Side-chain replacements in a minibinder against a DUF6884 domain protein

The binder covered a mixed surface on its target, a DUF6884 domain-containing protein from Polyangiaceae. The site took in a long loop bearing aromatic residues, a nonpolar stretch of strand, a helical region rich in charges, and the target's N-terminus. The binder was a helical protein of 82 residues.

Target sequence: MFTEKQQGAKRVALVGCASLKSKKPAPAKDFYTSALFRAAYEYAEKTCDVVIIVSAFYGAVAPKTVLHPYDRNLRKFRKSEREDWGARTIGELLPSFRPLPQLVILAGEIYADALLHGAHWHNLPLPEQPLRRIRGCGVRVKWLKDNTPQQREENPMRGTA

Starting binder: NKIVKKYEKILKKLEKIVEKLMKKLDDEEFSSVVTLILEKVIEEEDKVAKKLTEKERKKDPRIQFFYEARAILNQAYIKRFL

In silico complex, binder last:
């Protein structure tokens, strides 16, 4: 197989799609238009080495991947079908990241549960879930904004050290 | 096994096509073309899957082929853009 990108990425965020979507083609990072998606993406970009966006339709995509309008929502699927999506989506990622990274899930409950299933199916360490105990879209947006560094936390020794 | 070998040949051709596109196309062109191919793969998968039970889908070599094709395309995005 071509193009396994072997990266030293330590933390990989999985940012969930949203119901509010662009009606025109756009890069994945711009395609989902909800406040929650925006806040989750910004949090991920500042706190993780790599951000992957997960789509019910497209699977695991890079932020610059151009997506076309689609209508598919895991909520409408049976639990086992959501679990299959999770296993497949995680499986699509794994060849690109060696050594295996710490996954950080930033998605709504249905997508997060499916991704957790996928991580377990692939024998990965338990993903971090910063939003797990936070209920409500507005509360999640506030938490994400409050916990997003002003600058990416790249090096605590920057400047003086 | 015979069907699996046929699909492996098709997947290898897909890989080579994607490699050519990576060399030939700029970021916008690459993303647009690969997205269209991925959409076609998903559409064909959906046509097959709707005729199968959930248990049948887990064992069907056509479904496995579609999953591998999607993986090739998604990994190409990762290589290009990350």
């Amino acid at each position: 197989m071509f193009t396994e990108k072997q990266q030293g990425a330590k933390r990989v965020a999985l940012v969930g799609c949203a119901s509010l979507k662009s009606k025109k083609p756009a890069p994945a990072k711009d395609f989902y238009t909800s406040a929650l998606f925006r806040a989750a993406y910004e949090y991920a970009e500042k706190t993780c080495d790599v951000v992957i966006i997960v789509s019910a339709f497209y699977g695991a995509v890079a932020p610059k991947t151009v997506l076309h309008p689609y209508d598919r929502n895991l909520r409408k699927f049976r639990k086992s079908e959501r679990e299959d999506w999770g296993a497949r989506t995680i499986g699509e990622l794994l060849p690109s990241f060696r050594p295996l990274p710490q996954l950080v899930i930033l998605a709504g409950e249905i997508y997060a549960d499916a991704l957790l299933h996928g991580a377990h199916w692939h024998n990965l360490p338990l993903p971090e879930q910063p939003l797990r105990r936070i209920r409500g879209c507005g509360v999640r947006v506030k938490w994400l904004k409050d916990n997003t560094p002003q600058q990416r936390e790249e090096n605590p020794m920057r400047g003086t050290a | 096994n015979k069907i699996v070998k046929k699909y492996e040949k098709i997947l290898k051709k897909l890989e080579k096509i994607v490699e050519k596109l990576m060399k030939k196309l700029d970021d916008e062109e690459f993303s647009s073309v690969v997205t269209l191919i991925l959409e076609k793969v998903i559409e064909e998968e959906d046509k097959v899957a709707k005729k199968l039970t959930e248990k049948e889908r887990k064992k069907d070599p056509r479904i496995q082929f579609f999953y591998e094709a999607r993986a090739i395309l998604n990994q190409a995005y990762i290589k290009r853009f990350l």

All structures and binding effects described here were computed, and none was measured. Each design was made from the running best, initially the starting binder, and compared with it.

According to the prediction, Glu19→Lys/Phe81→Gln made the binder worse at holding the target. In the first helix, Glu19 had rested against target Phe2, whereas lysine found no lasting partner. In the fourth helix, Gln81 kept phenylalanine's contacts with target Ala62 and Lys64, although a polar amide may cover them less well.

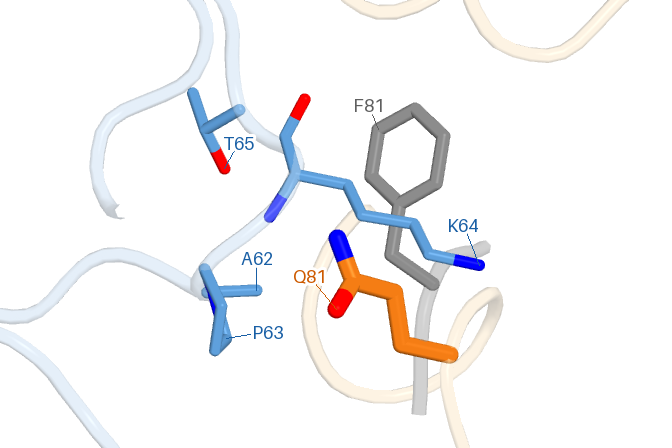
Phe81→Gln beside target Ala62, Lys64 and Thr65, with the old side chain gray, the new one orange and target residues blue. The close-ups each come from a single predicted structure, whose polar contacts are dashed; some don't hold up in repeat predictions, and the text doesn't count them.

With Gln75→Leu/Lys79→Phe, the binder was predicted to grip the target less well. Both fourth-helix replacements reached target Phe2, and Phe79 traded target Thr3 for Lys5. However, Leu75 left target Pro95 and could not reproduce glutamine's hydrogen bond to the backbone of target Glu92. The added nonpolar surface apparently did not compensate.

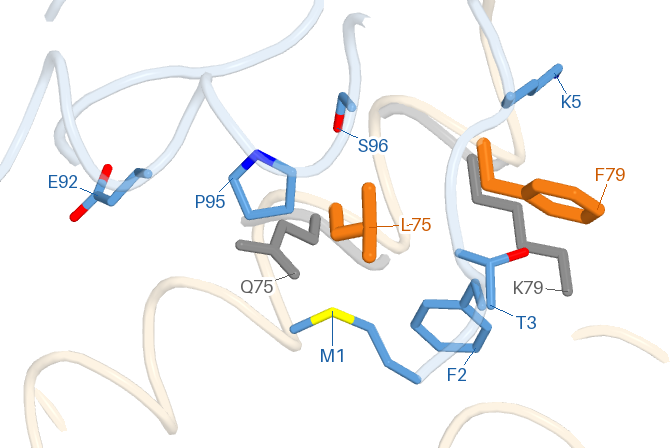
Gln75→Leu/Lys79→Phe near target Phe2, Lys5, Glu92 and Pro95.

The next change was Leu38→Lys/Glu54→Pro, and the modelled hold on the target was looser. Lys38, in the second helix, stayed against target Tyr58 and added backbone hydrogen bonds to it and Ala60. In the third helix, Pro54 merely touched target Ser80, giving up glutamate's hydrogen bond there and its salt bridge to target Arg78. Those losses may have outweighed the gains.

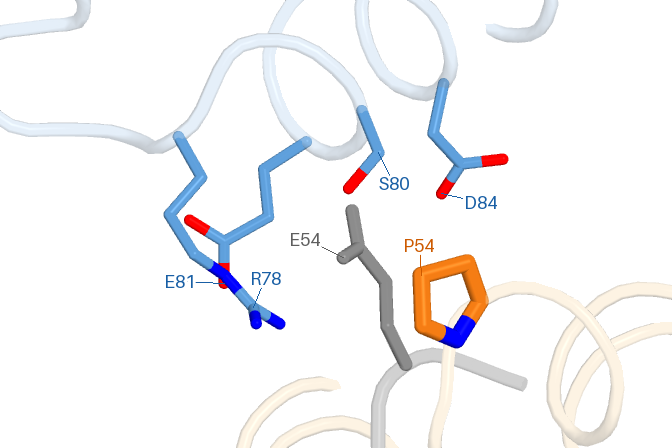
Glu54→Pro among target Arg78, Ser80, Glu81 and Asp84.

Much weaker binding was computed for Asp46→Glu/Ile78→Val. The longer acid at the second helix's position 46 kept the salt bridge to target Arg72. Valine, one carbon smaller than isoleucine, lost the fourth helix's contacts from position 78 to target Ile52 and Leu93, despite picking up Gln6. Poorer filling of this nonpolar patch seemed the likelier cause.

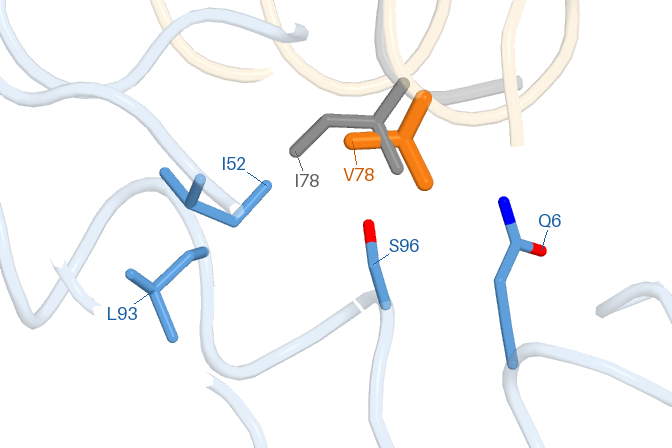
Ile78→Val with target Gln6, Ile52, Leu93 and Ser96.

Carrying Ile42→Val/Ala71→Tyr, the modelled complex appeared less stable than the running best. Ile42 in the second helix had spanned target Phe57 and Tyr58, but valine reached only Phe57. Tyr71 added fourth-helix contacts with target Glu92 and Pro95, yet binder Ser31, Leu36 and Glu39 lost interactions with target Val66 and His68, suggesting poorer seating on the long loop.

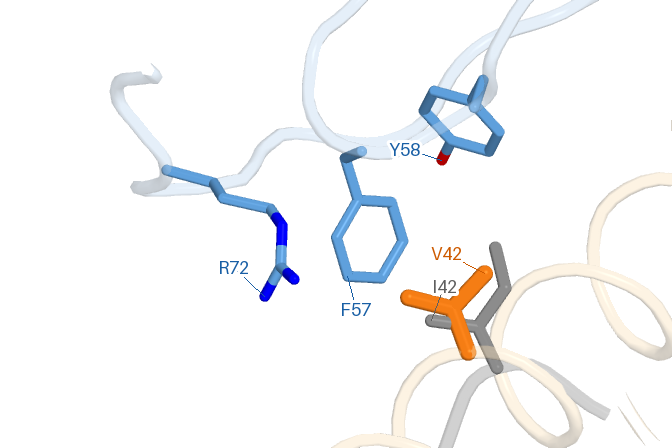
Ile42→Val near target Phe57, Tyr58 and Arg72.

With Ile42→Arg/Leu82→Phe, the binder was predicted to hold the target far less firmly. Its position became too uncertain for new contacts to be read. Arginine put a charge where isoleucine had met aromatic rings, and phenylalanine added bulk where the terminal Leu82 had fitted against target Val50 and Ala62. Either could have been disruptive.

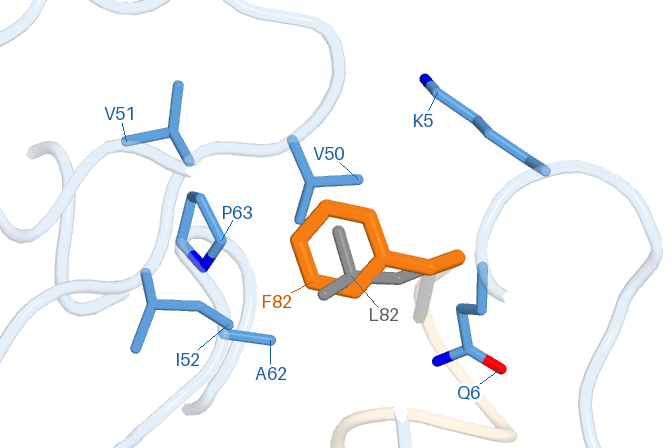
Leu82→Phe near target Val50, Ile52 and Ala62.

The prediction for Glu15→Gln/Leu38→Lys was a binder worse at holding the target. Lys38 again bonded to the loop backbone and now formed a salt bridge with target Glu92, but no longer lay against target Tyr58. In the first helix, Gln15 lost glutamate's contacts with target Met1 and Phe2. New polar bonds evidently did not guarantee a better interface.

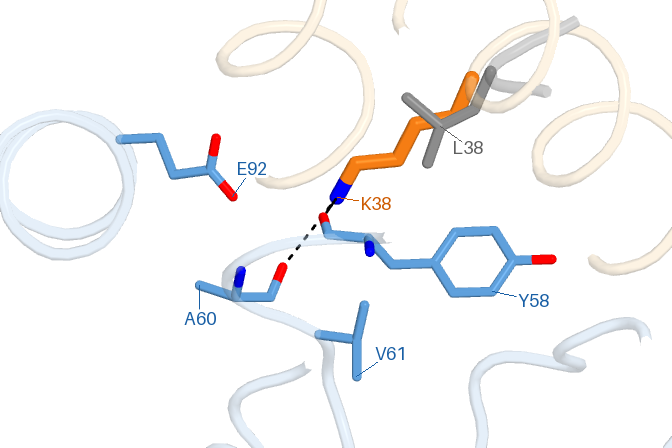
Leu38→Lys with target Tyr58, Ala60 and Glu92.

With Ile72→Gln/Phe81→Val, the binder's predicted grip was far worse. Ile72 in the fourth helix had only grazed target Phe2, and glutamine made no stable contact. Val81 hardly reached target Ala62 and Lys64, where phenylalanine had rested, so it was probably too short for this stretch of loop.

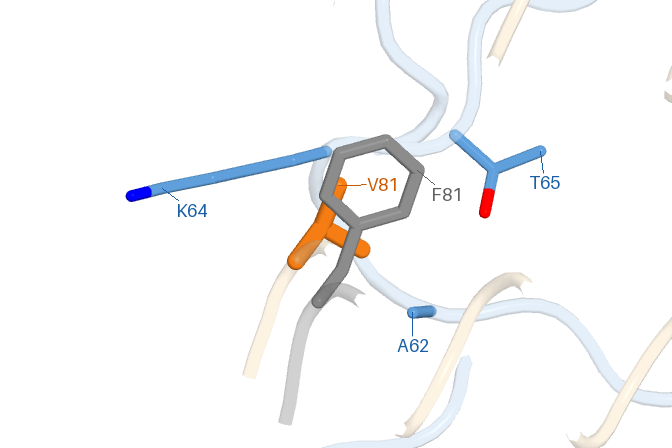
Phe81→Val beside target Ala62, Lys64 and Thr65.

For Glu19→Met/Glu54→Tyr, the computed hold was looser. Met19 kept target Phe2 and added Met1. Tyr54 lay against target Ser80 and Asp84, removing a negative charge from acidic surroundings but forfeiting the bonds to target Arg78 and Ser80. Contact without polar bonding may have been insufficient there.

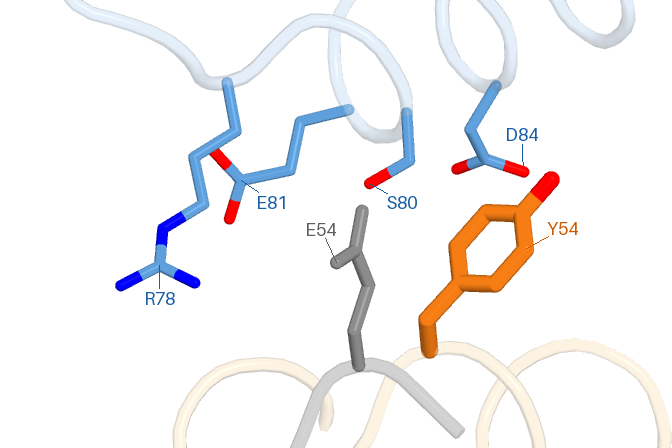
Glu54→Tyr among target Arg78, Ser80, Glu81 and Asp84.

Tighter binding was computed for Tyr67→His/Ile78→Leu. In the fourth helix, His67 leaned on target Arg88 as tyrosine had. Leu78 kept target Leu93 and exchanged Ile52 and Ser96 for Val61 and Ala62, while binder Tyr77 gained target Val61 and binder Leu82 took up target Ile52. Leucine is the size of isoleucine but branches farther from the backbone, which may have let this cluster settle better, though His67 could also have contributed. Both replacements entered the running best.

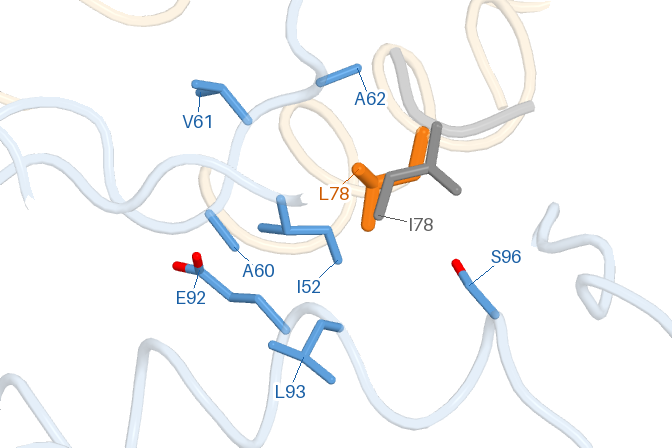
Ile78→Leu with target Ile52, Val61, Ala62 and Leu93.

Carrying Glu15→Asp/Ile42→Lys, the predicted complex appeared far less stable than the running best. The shorter Asp15 lost a hydrogen bond to the backbone of target Met1. Lys42 still touched target Phe57 but brought a positive charge close to target Arg72, a plausible source of repulsion.

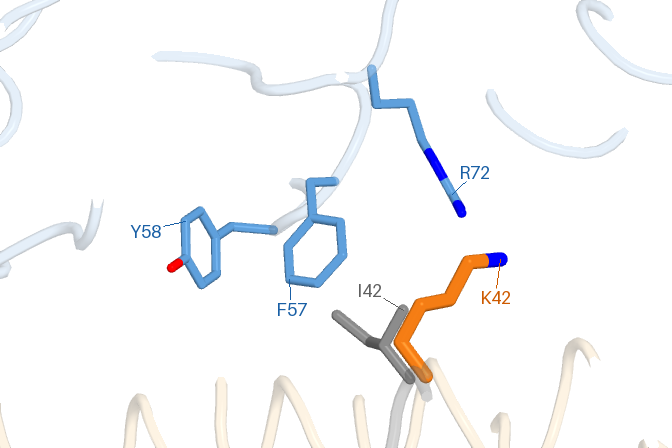
Ile42→Lys near target Phe57, Tyr58 and Arg72.

With Asn74→Trp/Gln75→Ser, the modelled binder held the target much less firmly and had no reliable placement. In the fourth helix, Asn74 had hydrogen-bonded to target Glu92 and the Tyr58 backbone, and Gln75 to the Glu92 backbone. A bulky ring and a short serine were presumably poor substitutes for these amides.

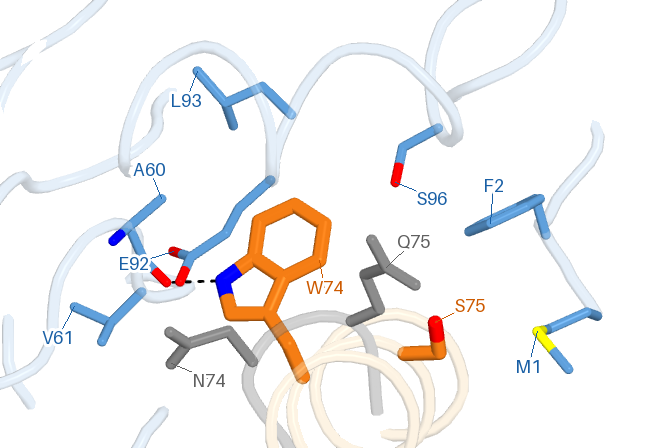
Asn74→Trp/Gln75→Ser near target Ala60, Val61, Glu92 and Ser96.

According to the prediction, Ala76→Arg/Leu82→Asp made the binder far worse at holding the target, and left the binding arrangement unresolved. Ala76 in the fourth helix had touched target Phe2, and Leu82 had nestled against target Val50, Ile52 and Ala62. Both replacements put charges at nonpolar contacts, where shedding water would probably be costly.

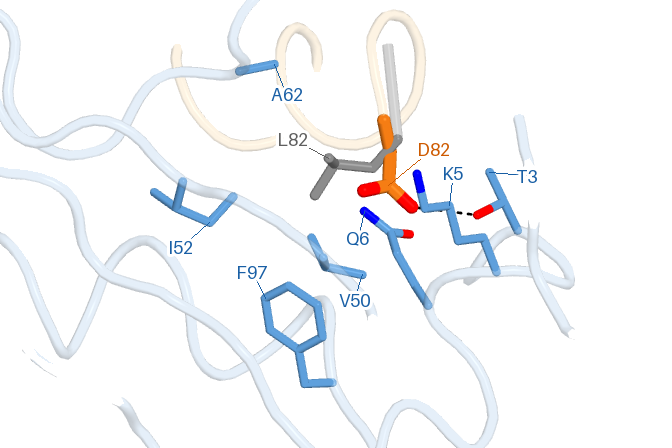
Leu82→Asp near target Val50, Ile52, Ala62 and Phe97.

With Leu38→Trp/Phe81→Val, the binder was expected to grip the target far worse. No trustworthy arrangement emerged. Tryptophan may have crowded target Tyr58, where leucine had fitted, while valine had already looked too short to cover the loop around target Lys64.

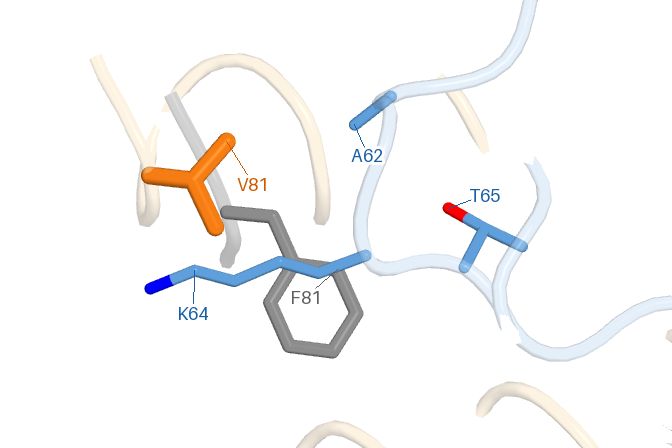
Phe81→Val near target Ala62, Lys64 and Thr65.

The next change was Glu54→His/Phe81→Leu, and the predicted hold was tighter. Glu54 had bonded to target Ser80 but sat near the like charges of target Glu81 and Asp84. Histidine removed that charge and, unlike proline or tyrosine, hydrogen-bonded to Asp84. Leu81 released target Ala62 but kept Lys64 and Thr65, apparently offering reach that valine lacked. Binder Asp27 also gained a salt bridge to target Lys64, and binder Asn74 swapped its hydrogen bond with target Glu92 for one to the Ala60 backbone. The replacements could not be credited separately, and both were carried forward.

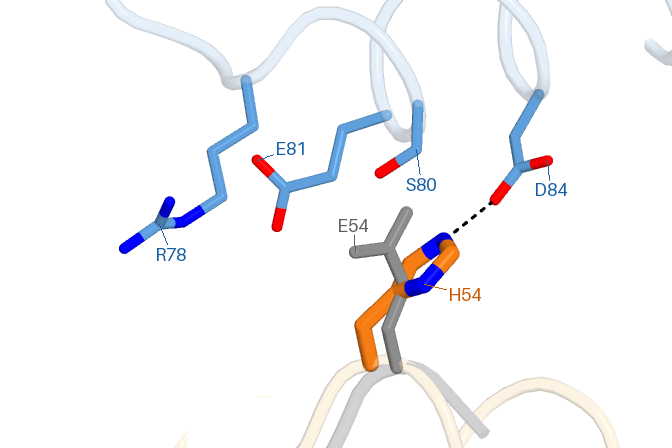
Glu54→His among target Arg78, Ser80, Glu81 and Asp84.

Much weaker binding was computed for Arg70→Ile/Leu78→Ala, with no dependable placement of the binder. Arg70 in the fourth helix had sat near target Arg72 and Arg88, so losing its charge might have been expected to help. Leu78, however, had touched target Ile52, Val61, Ala62, Leu93 and Ser96, and alanine probably left a gap among them.

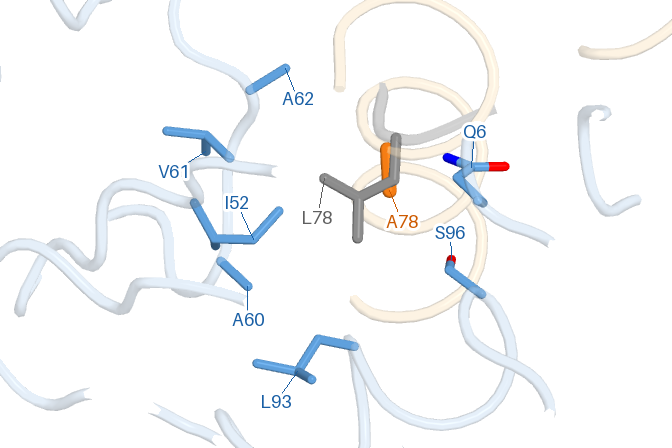
Leu78→Ala, laid onto the earlier design's pose, with target Ile52, Val61, Ala62, Leu93 and Ser96.

Carrying Asn74→Trp/Leu82→Met, the modelled complex appeared far less stable than the running best. Trp74 lay against target Ala60, Val61 and Glu92 but lacked asparagine's hydrogen bonds to the loop backbone. Met82 kept target Ile52 and Ala62 while losing Gln6, Val50 and Phe97. Both losses could have mattered, as could the broken salt bridges from binder Asp27 and Arg57.

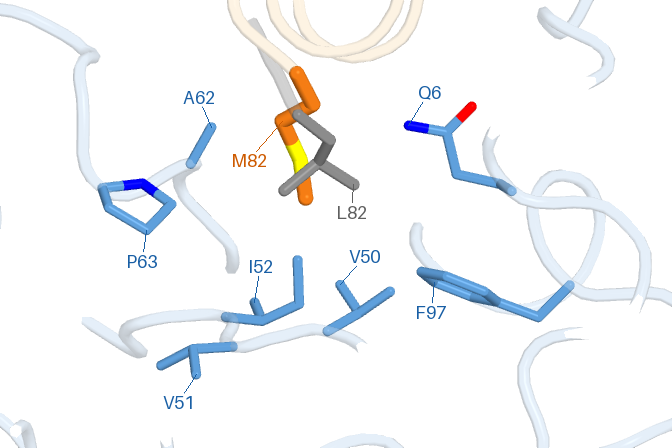
Leu82→Met with target Gln6, Val50, Ile52, Ala62 and Phe97.

The best design overall carried Glu54→His/Tyr67→His/Ile78→Leu/Phe81→Leu. It was predicted to bind far better than the starting binder, with a confidently modelled interface.

Final binder: NKIVKKYEKILKKLEKIVEKLMKKLDDEEFSSVVTLILEKVIEEEDKVAKKLTHKERKKDPRIQFFHEARAILNQAYLKRLL

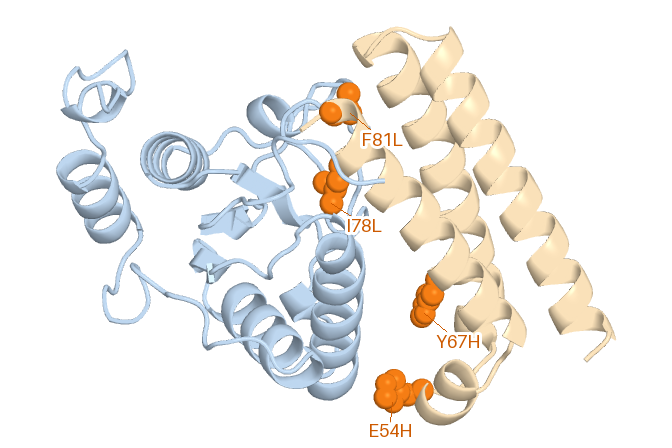
The final complex, with the target pale blue, the binder pale orange and side chains that differ from the start as orange spheres.

Because replacements came in pairs, the preferences at single positions remained inferences. The predictions favored leucine at binder positions 78 and 82, filling the nonpolar patch around target Val50, Ile52, Val61, Ala62 and Leu93, and leucine at 81 against target Lys64 and Thr65. They favored medium-sized nonpolar side chains, binder Leu38 and Ile42, against target Phe57 and Tyr58, and amides at binder positions 74 and 75 to bond with the target backbone.

Around these, the favored design placed histidines at 54 and 67 against target Asp84 and Arg88. Binder Ser31, Thr35 and Glu39 hydrogen-bonded along target Val66 and His68, while binder Asp27, Asp46, Arg57 and Lys58 paired with target Lys64, Arg72, Glu81 and Asp84, respectively. The predictions argued against shortening binder residues 42, 78 or 81, placing charges at 38, 42 or 82, substituting methionine at 82, and adding bulky rings at 38, 74 or 82.